# Study Questions: A Minibinder for a DUF1330 Domain-Containing Protein

The target is a DUF1330 domain-containing protein from Alphaproteobacteria, and the binder is an 88-residue minibinder.

Target sequence: MSKYGAFVIIRVTVNDLDGYKPYVEQALPIAAKFGGEYIVRGGNPIALEGDEDSLRHVVIAFPSVEKAKEFYHSDEYQAIIGIRHAHSKGTLTLVEAYQG

Starting binder sequence: SEKLKEKLIELFEKMLPLVKDEILRQIVKQLIKILERRKEEELGELFPPFKLPVKYVVSYSDNKKELEKIQNEIFKVFEEIIEENKKR

Predicted structure:
């Protein structure tokens, strides 16, 4: 945990799981090139407070904010990002890890 | 010295009039932008990540048979770029 500098948090409704799966499979090795590690894939969320949360949650840990930005803006990821947009609706947020 | 890159971009541009869905068109336009900012010798590295979005656009478009022909030409040009890079 202390080795992580940033997290990419994706929260989406998936419209077509079969169309979405190839994106997920390709995104994993792309993120790994930038030091990304998937720590949540789907998440099976449980709403402890507030409205039910049926969104798919993905959390990818990166060594730094810079590496996460390099992943997001990479030609490899940008080539497949449209598939996520076509089969899901939601957010992708980059947050800095707490370092104290 | 970028004849294969220019042919590749031309093939992607030929897809656009056959693709009606705006999201799919945006996928194709994004791939063209990526190609435009790279040198031809660098494009071989893009073949693996380009396969999925190209197949996806073809599969979800109405003009599948016509688009499959363009897809096959695109893949051949990528393979030719990779073969030319092995000579360097």
């Amino acid at each position: 945990m202390s080795k992580y500098g940033a997290f990419v948090i994706i929260r989406v409704t998936v419209n077509d799981l079969d169309g979405y799966k190839p994106y997920v499979e390709q995104a994993l090795p792309i993120a790994a090139k930038f030091g990304g590690e998937y720590i949540v894939r789907g998440g099976n969320p449980i709403a402890l407070e507030g409205d039910e949360d049926s969104l798919r949650h993905v959390v990818i840990a990166f060594p730094s904010v810079e590496k996460a930005k390099e992943f997001y803006h990479s030609d490899e990821y940008q080539a497949i990002i449209g598939i996520r947009h076509a089969h899901s609706k939601g957010t992708l947020t980059l947050v800095e890890a707490y370092q104290g | 010295s970028e004849k294969l890159k220019e042919k590749l971009i031309e093939l992607f541009e030929k897809m656009l009039p056959l693709v009606k869905d705006e999201i799919l068109r945006q996928i194709v336009k994004q791939l063209i932008k990526i190609l435009e900012r790279r040198k031809e010798e660098e494009l071989g590295e893009l073949f693996p990540p380009f396969k999925l979005p190209v197949k996806y656009v073809v599969s979800y478009s109405d003009n599948k048979k016509e688009l499959e022909k363009i897809q096959n030409e695109i893949f051949k040009v990528f393979e030719e770029i990779i073969e030319e890079n092995k000579k360097r």

Every structure and every binding outcome described here is computed, not measured in a laboratory.

1. Q: Characterise the binding outcome of Arg38Lys, a change in a loop of the binder, relative to the parent sequence, which here is the starting design.
A: Impaired binding is predicted, by a plain margin. In the parent sequence, binder Arg38 lies against target Asp75 and forms a salt bridge with it. Lys38 is modelled doing both of these things too, since lysine is also positively charged. The listed contacts therefore do not explain the loss. What can be inferred is that a positive charge alone does not make lysine an equal substitute for arginine here. The parent sequence stays as it was.

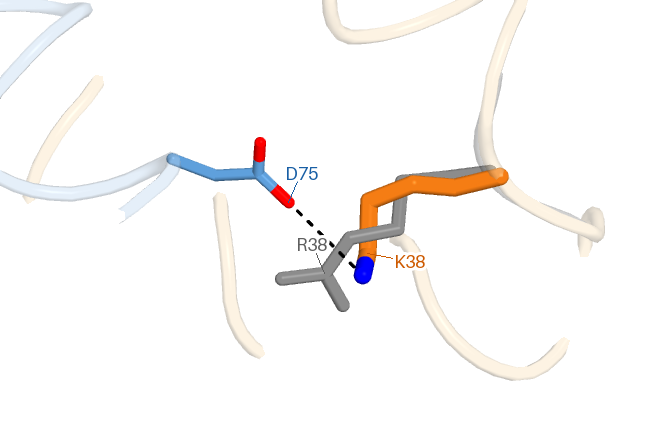
Close-up of Arg38Lys beside target Asp75, with the old side chain in gray, the new one in orange and the target residue in blue. Here and below, any dashes link polar atoms that lie close in one sampled model; only those that persist from model to model count as bonds in the text.

2. Q: How would you characterise the impact of Leu31Phe together with Pro49Gln on the bound state? The first change is in binder helix 2, the second in helix 3.
A: The bound state is predicted to be destabilised, and by a large margin. In the parent sequence, Leu31 makes nonpolar contact with target Ala79, while Pro49 rests against target Glu76. With both changes in place, the model no longer settles on a dependable arrangement at the interface, so no new contacts can be read. Phenylalanine is bulkier than leucine and glutamine is more polar than proline, so either could plausibly disturb the fit. Because they were made together, the damage cannot be assigned to one of them. Neither is kept.

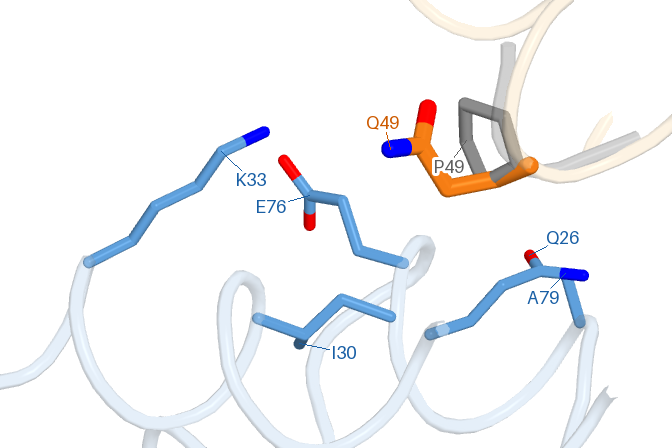
Close-up of Pro49Gln, with target residues Gln26, Ile30, Lys33, Glu76 and Ala79 drawn.

3. Q: Relative to the parent sequence, is the variant carrying Ile23Ala (helix 2) and Leu52Val (helix 3) a tighter or a looser binder of the target?
A: Tighter, according to the prediction, by a plain margin. Both changes shorten a nonpolar side chain. Ile23 sits against target Ala86, and Ala23 keeps only a slight contact there. Leu52 touches target Pro22, Gln26 and Ile83; Val52 keeps the first two and gives up Ile83. Elsewhere, binder Tyr56 gains contact with target Gly19, and Tyr60 both touches Gly19 and hydrogen-bonds to its backbone. The smaller side chains may let these tyrosines sit closer to the target, though the pair of changes must share any credit. Both are carried forward into the new parent sequence.

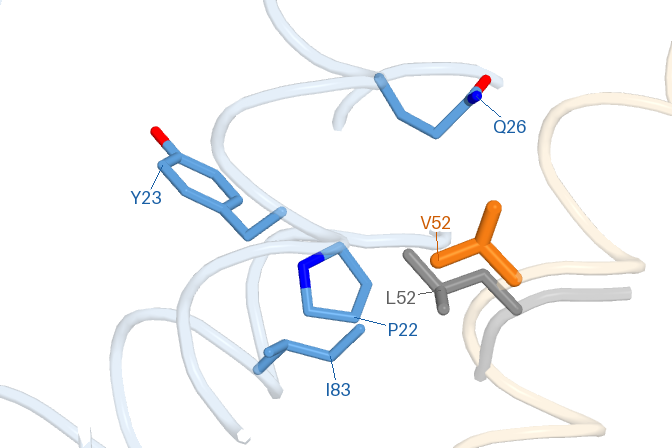
Close-up of Leu52Val, with target residues Pro22, Tyr23, Gln26 and Ile83 drawn.

4. Q: Will Ile34Thr, in binder helix 2, let the binder engage the target more strongly?
A: No, far less strongly, by the prediction. Ile34 lies against three target residues: Asp75, Gln78 and Ala79. Thr34 keeps only the contact with Asp75. A neighbouring interaction goes as well, the hydrogen bond from binder Gln30 to target Gln78. Threonine is smaller and more polar than isoleucine, so it probably fills this part of the interface less well. The change is dropped.

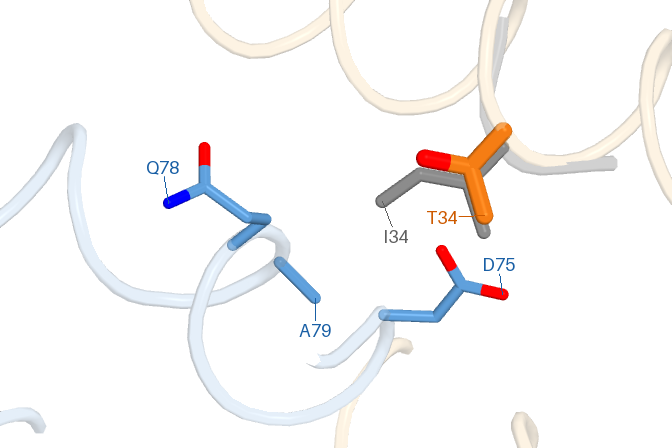
Close-up of Ile34Thr, with target residues Asp75, Gln78 and Ala79 drawn.

5. Q: Characterise the binding outcome of Val52Thr, in binder helix 3.
A: Essentially unchanged binding is predicted. Val52, which arrived with the current parent sequence, touches target Pro22 and Gln26, and Thr52 touches the same two residues. The two side chains are close in size, with threonine carrying a hydroxyl where valine has a methyl. The likely inference is that the position tolerates this modest rise in polarity as long as the size is kept. With no gain to show, the change is not adopted.

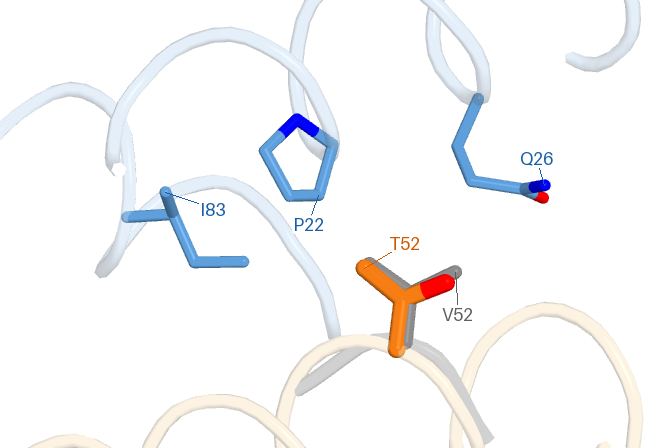
Close-up of Val52Thr, with target residues Pro22, Gln26 and Ile83 drawn.

6. Q: How would you characterise the impact of Phe50Gly, in binder helix 3, on the bound state?
A: The bound state is predicted to be strongly destabilised. Phe50 places its aromatic ring against target Ala79. Glycine has no side chain beyond a hydrogen, so that nonpolar surface is gone, and the modelled interface becomes too uncertain to yield contacts. The loss of the ring is a reasonable explanation, although glycine also makes a helix more flexible and could harm the binder itself. The parent sequence is retained.

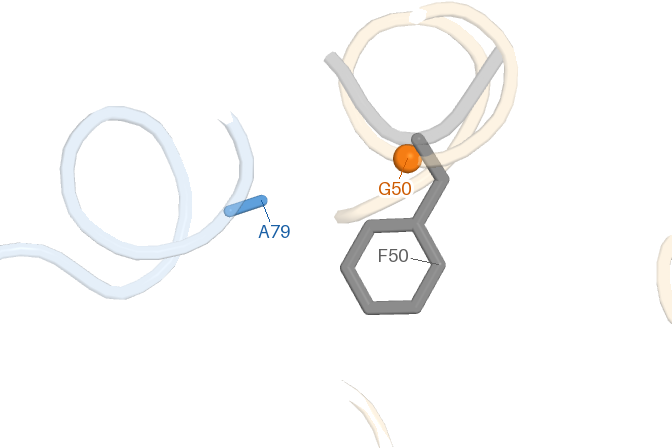
Close-up of Phe50Gly, with target residue Ala79 drawn.

7. Q: Relative to the parent sequence, is the Lys14Arg variant, changed in binder helix 1, a tighter or a looser binder of the target?
A: Neither; the predicted affinity is about the same. Lys14 has no lasting contact with the target, and Arg14 has none either. The change also swaps one positively charged side chain for another. A conservative swap away from the interface would be expected to matter little, and that is consistent with this result. Lys14 remains.

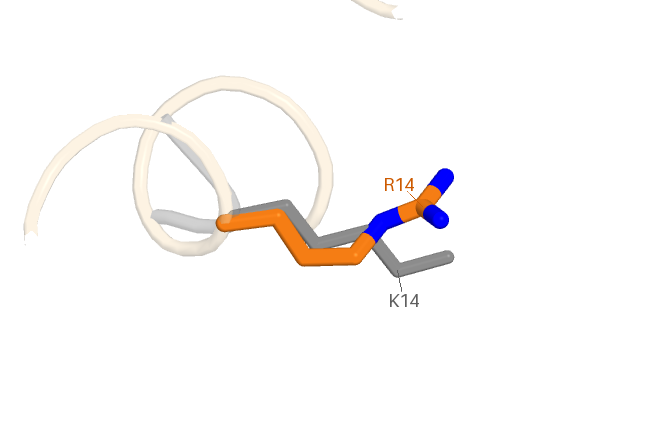
Close-up of Lys14Arg, with no target residue near enough to be drawn.

8. Q: Will Arg38Met, in the binder loop, let the binder engage the target more strongly?
A: No, the model predicts much weaker engagement. Arg38 forms a salt bridge with target Asp75. Methionine is long and flexible but uncharged, so it cannot pair with the acid in that way. The new interface is not modelled with enough certainty to list its contacts. The most direct inference is that losing the positive charge opposite Asp75 is costly. Arg38 is kept.

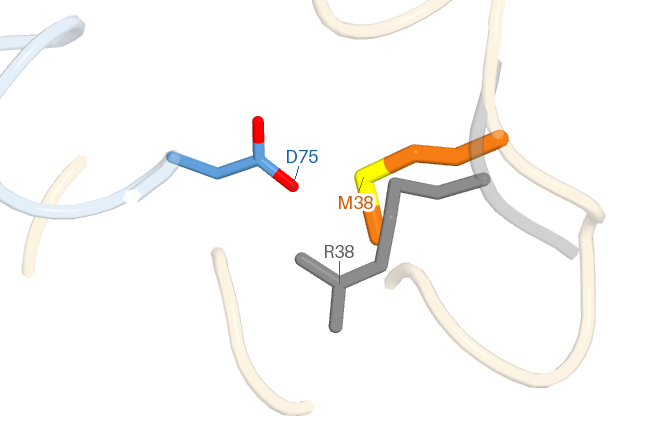
Close-up of Arg38Met, with target residue Asp75 drawn.

9. Q: Characterise the binding outcome of Leu24Tyr in binder helix 2 combined with Val52Thr in helix 3.
A: Impaired binding is predicted, by a plain margin. Leu24 has no steady contact with the target, and Tyr24 manages only a marginal one with target His87. Thr52 holds the same contacts with Pro22 and Gln26 as Val52, and binder Pro53 gains contact with target Ala79. These small additions do not explain the loss. Since Val52Thr alone left the prediction about level, suspicion falls on Leu24Tyr, perhaps because tyrosine is much bulkier, but it was not tested by itself. Both changes are set aside.

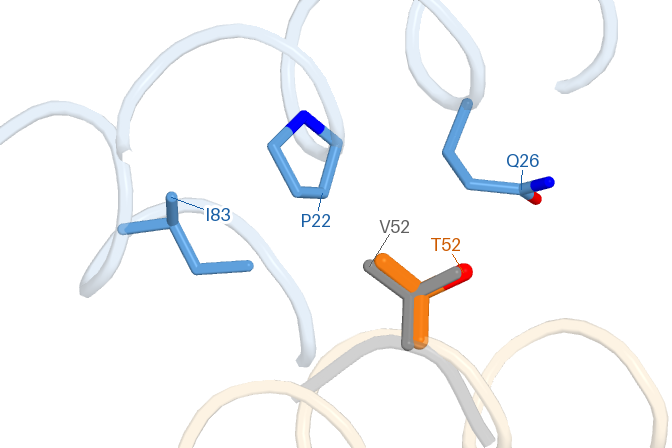
Close-up of Val52Thr in the design that also carries Leu24Tyr, with target residues Pro22, Gln26 and Ile83 drawn.

10. Q: How would you characterise the impact of Ile34Ser (helix 2) with Tyr56Trp (helix 3) on the bound state?
A: The bound state is predicted to be destabilised by a large margin. Ile34 covers target Asp75, Gln78 and Ala79. Tyr56 touches target Gly19, Ile83 and His87, and also hydrogen-bonds to His87. After the changes, neither position has a trustworthy modelled contact. Serine is small and polar, a poor replacement for isoleucine's nonpolar bulk, which agrees with the loss seen for Ile34Thr. The share due to tryptophan cannot be separated. The parent sequence stands.

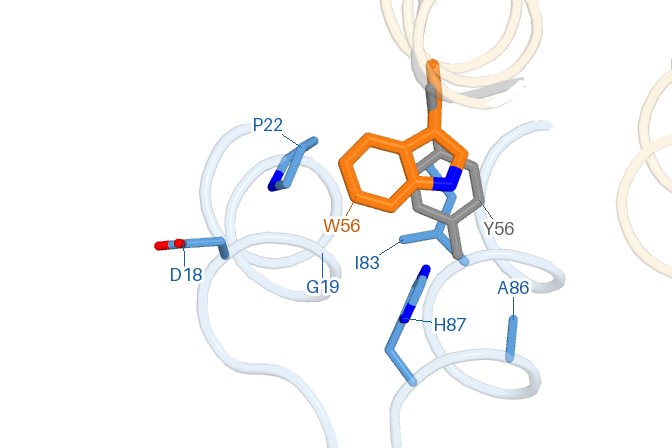
Close-up of Tyr56Trp, with target residues Asp18, Gly19, Pro22, Ile83, Ala86 and His87 drawn.

11. Q: Relative to the parent sequence, is the Arg37Tyr variant, changed in binder helix 2, a tighter or a looser binder of the target?
A: Looser, and by a large predicted margin. Arg37 forms a salt bridge with target Asp75, the same acid that Arg38 pairs with. Tyrosine brings an aromatic ring but no positive charge, and the model gives no reliable picture of where it goes. Loss of the charge pairing is the likeliest reason. Arg37 stays.

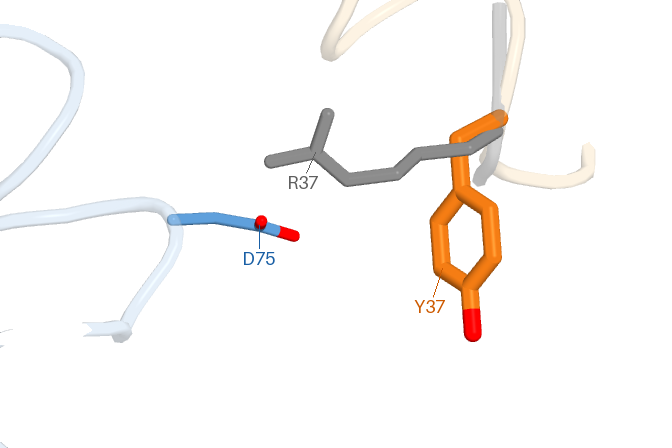
Close-up of Arg37Tyr, with target residue Asp75 drawn.

12. Q: Will Pro53Ala, in binder helix 3, let the binder engage the target more strongly?
A: Yes, far more strongly, by the prediction. Pro53 makes only slight contact with target Ala79, Ile80 and Ile83. Ala53 has similarly slight contact with Ala79 and Ile83, while binder Leu46 newly rests against target Glu76. Such modest differences do not account for so large a gain. Alanine generally suits a helix better than proline, so a better-formed helix 3 is one possible reason. The change is carried forward into the new parent sequence.

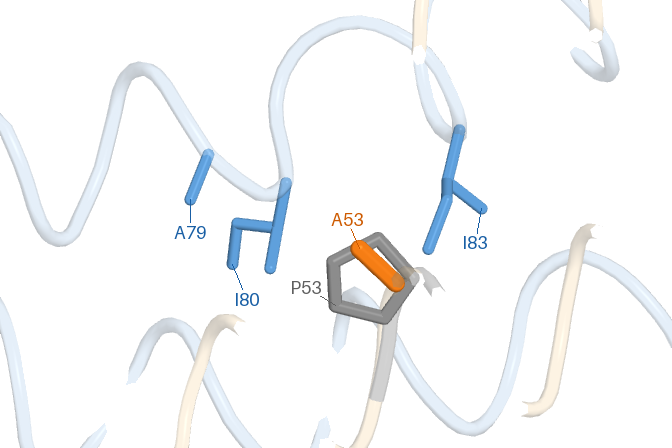
Close-up of Pro53Ala, with target residues Ala79, Ile80 and Ile83 drawn.

13. Q: Characterise the binding outcome of Glu40Gln, in binder helix 3.
A: Essentially unchanged binding is predicted. Neither Glu40 nor Gln40 has a steady contact with the target. Nearby, Arg38 gains some contact with target Asp75, but without a noticeable predicted benefit. Removing one negative charge at this position seems to matter little, presumably because the side chain is not at the interface. Glu40 is retained.

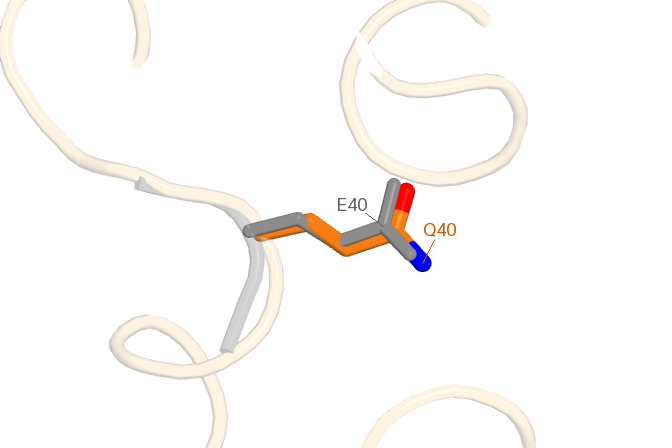
Close-up of Glu40Gln, with no target residue near enough to be drawn.

14. Q: How would you characterise the impact of Val52Thr with Ser59Lys, both in binder helix 3, on the bound state?
A: The bound state is predicted to be about as stable as before. In the current parent sequence, Val52 touches target Pro22, Gln26 and Ile80; Thr52 keeps the first two and loses Ile80. Position 59 has no steady target contact with either serine or lysine. The result fits the earlier sign that threonine is tolerated at position 52, and suggests that the added positive charge at 59 is too remote to matter much. Neither change is adopted.

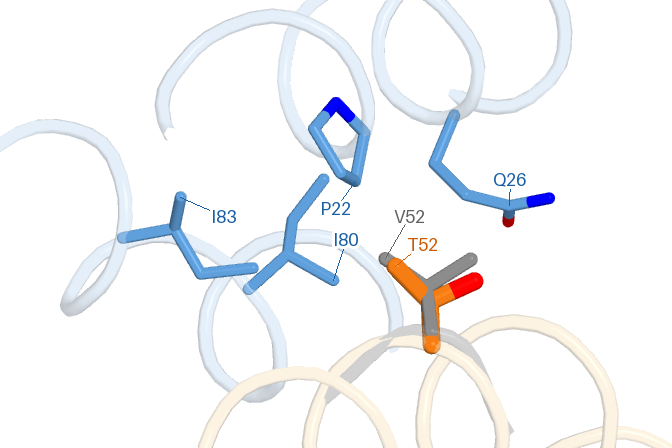
Close-up of Val52Thr in the design that also carries Ser59Lys, with target residues Pro22, Gln26, Ile80 and Ile83 drawn.

15. Q: Relative to the parent sequence, is the variant with Gln30Asn (helix 2) and Tyr56Asn (helix 3) a tighter or a looser binder of the target?
A: Tighter, by a plain predicted margin. Gln30 hydrogen-bonds to target Gln78; the shorter Asn30 has only slight contact with Gln78 and Ile81. Tyr56 touches target Ile83, Ala86 and His87 and hydrogen-bonds to His87. Asn56 keeps that hydrogen bond and the Ile83 contact, and adds a hydrogen bond to the backbone of Gly19. Ala23, Pro49 and Tyr60 also gain contacts, with target Ala86, Ala79 and Asp16 respectively. A compact polar side chain at 56 may suit this area, but the two changes were not separated. Both are carried forward.

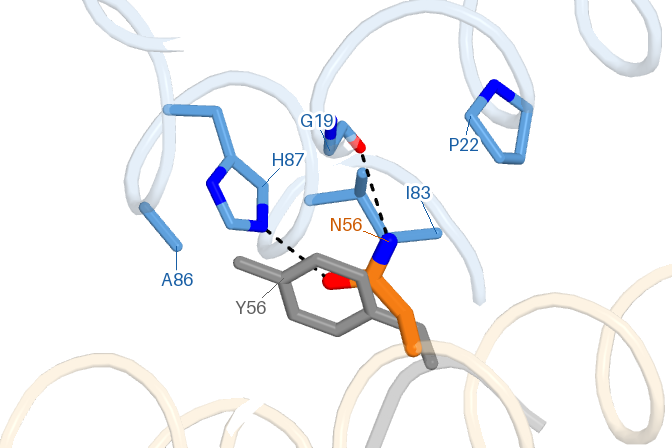
Close-up of Tyr56Asn, with target residues Gly19, Pro22, Ile83, Ala86 and His87 drawn.

16. Q: Will Arg38Gln, in the binder loop, let the binder engage the target more strongly?
A: No, less strongly, by a plain predicted margin. Arg38 holds target Asp75 through a salt bridge. Gln38 still reaches Asp75, touching it and forming a hydrogen bond, but glutamine is neutral. A hydrogen bond without the opposite charge is probably a weaker replacement. Arg38 is kept once more.

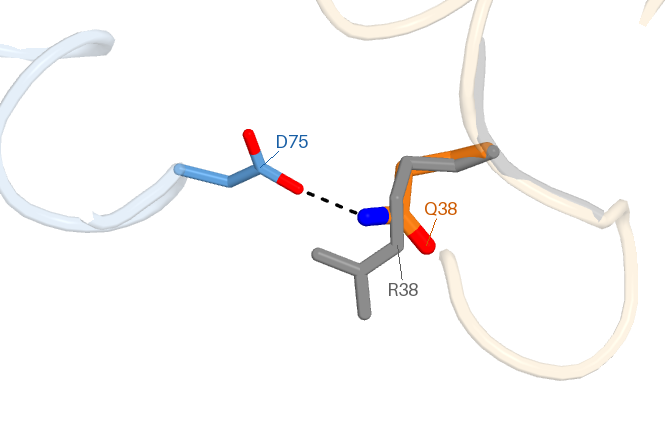
Close-up of Arg38Gln, with target residue Asp75 drawn.

17. Q: Characterise the binding outcome of Asn30Gly and Arg37Gln, both in binder helix 2.
A: Severely impaired binding is predicted. Asn30 has only slight contact with target Gln78 and Ile81, whereas Arg37 forms a salt bridge with target Asp75. With both changed, the interface cannot be modelled reliably. Glutamine lacks the charge needed for that salt bridge, and glycine can loosen a helix, so both may contribute; their shares are unknown. The parent sequence is unchanged.

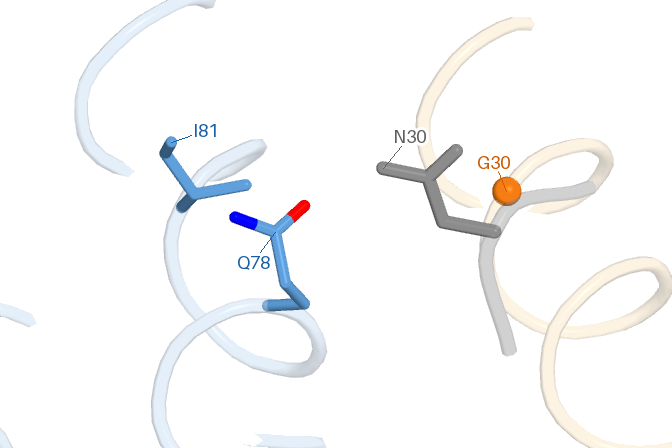
Close-up of Asn30Gly, with target residues Gln78 and Ile81 drawn.

The best design overall is the one reached with Gln30Asn and Tyr56Asn, which also carries Ile23Ala, Leu52Val and Pro53Ala. It is predicted to bind far better than the starting design.

Final binder sequence: SEKLKEKLIELFEKMLPLVKDEALRQIVKNLIKILERRKEEELGELFPPFKVAVKNVVSYSDNKKELEKIQNEIFKVFEEIIEENKKR

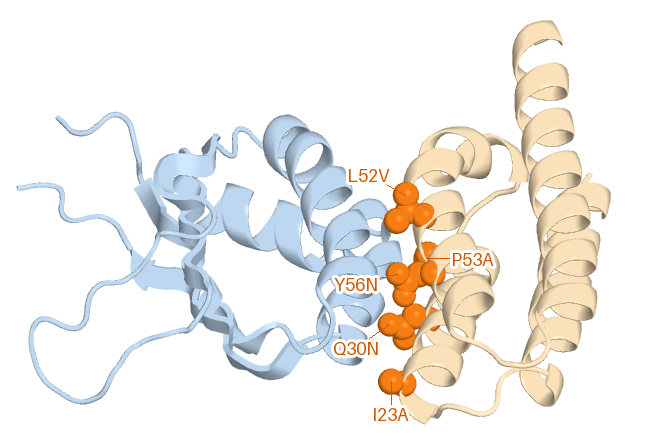
The whole final complex, with the target in pale blue, the binder in pale orange and the side chains that differ from the start as orange spheres.

Q: What does this target want from a binder?
A: The predictions favor a positively charged anchor opposite target Asp75. Arginine is the best residue tried at both 37 and 38. At 38, lysine and glutamine are worse and methionine far worse; at 37, tyrosine is far worse, and glutamine failed alongside another change.

Next to this anchor, the predictions favor nonpolar bulk facing target Ala79. Ile34 should not become threonine, and serine also failed there in a paired design. Phe50 should not become glycine. Leu31 and Pro49 are best left alone, though their changes were only tried together.

Around target Pro22 and Gln26, a medium-sized side chain is enough at 52: valine serves, and threonine is about equal. Alanine is strongly favored over proline at 53, for reasons the contacts do not settle. Near target Gly19 and His87, asparagine at 56 and Tyr60 both supply hydrogen bonds in the final model, but the benefit of Asn56 is not separated from that of Asn30. Alanine at 23 likewise improved the prediction only in company with Val52.

Lys14 and Glu40, away from the interface, offer little to gain from the swaps tried. Above all, avoid removing the charges that face Asp75 or hollowing out the nonpolar surface over Ala79.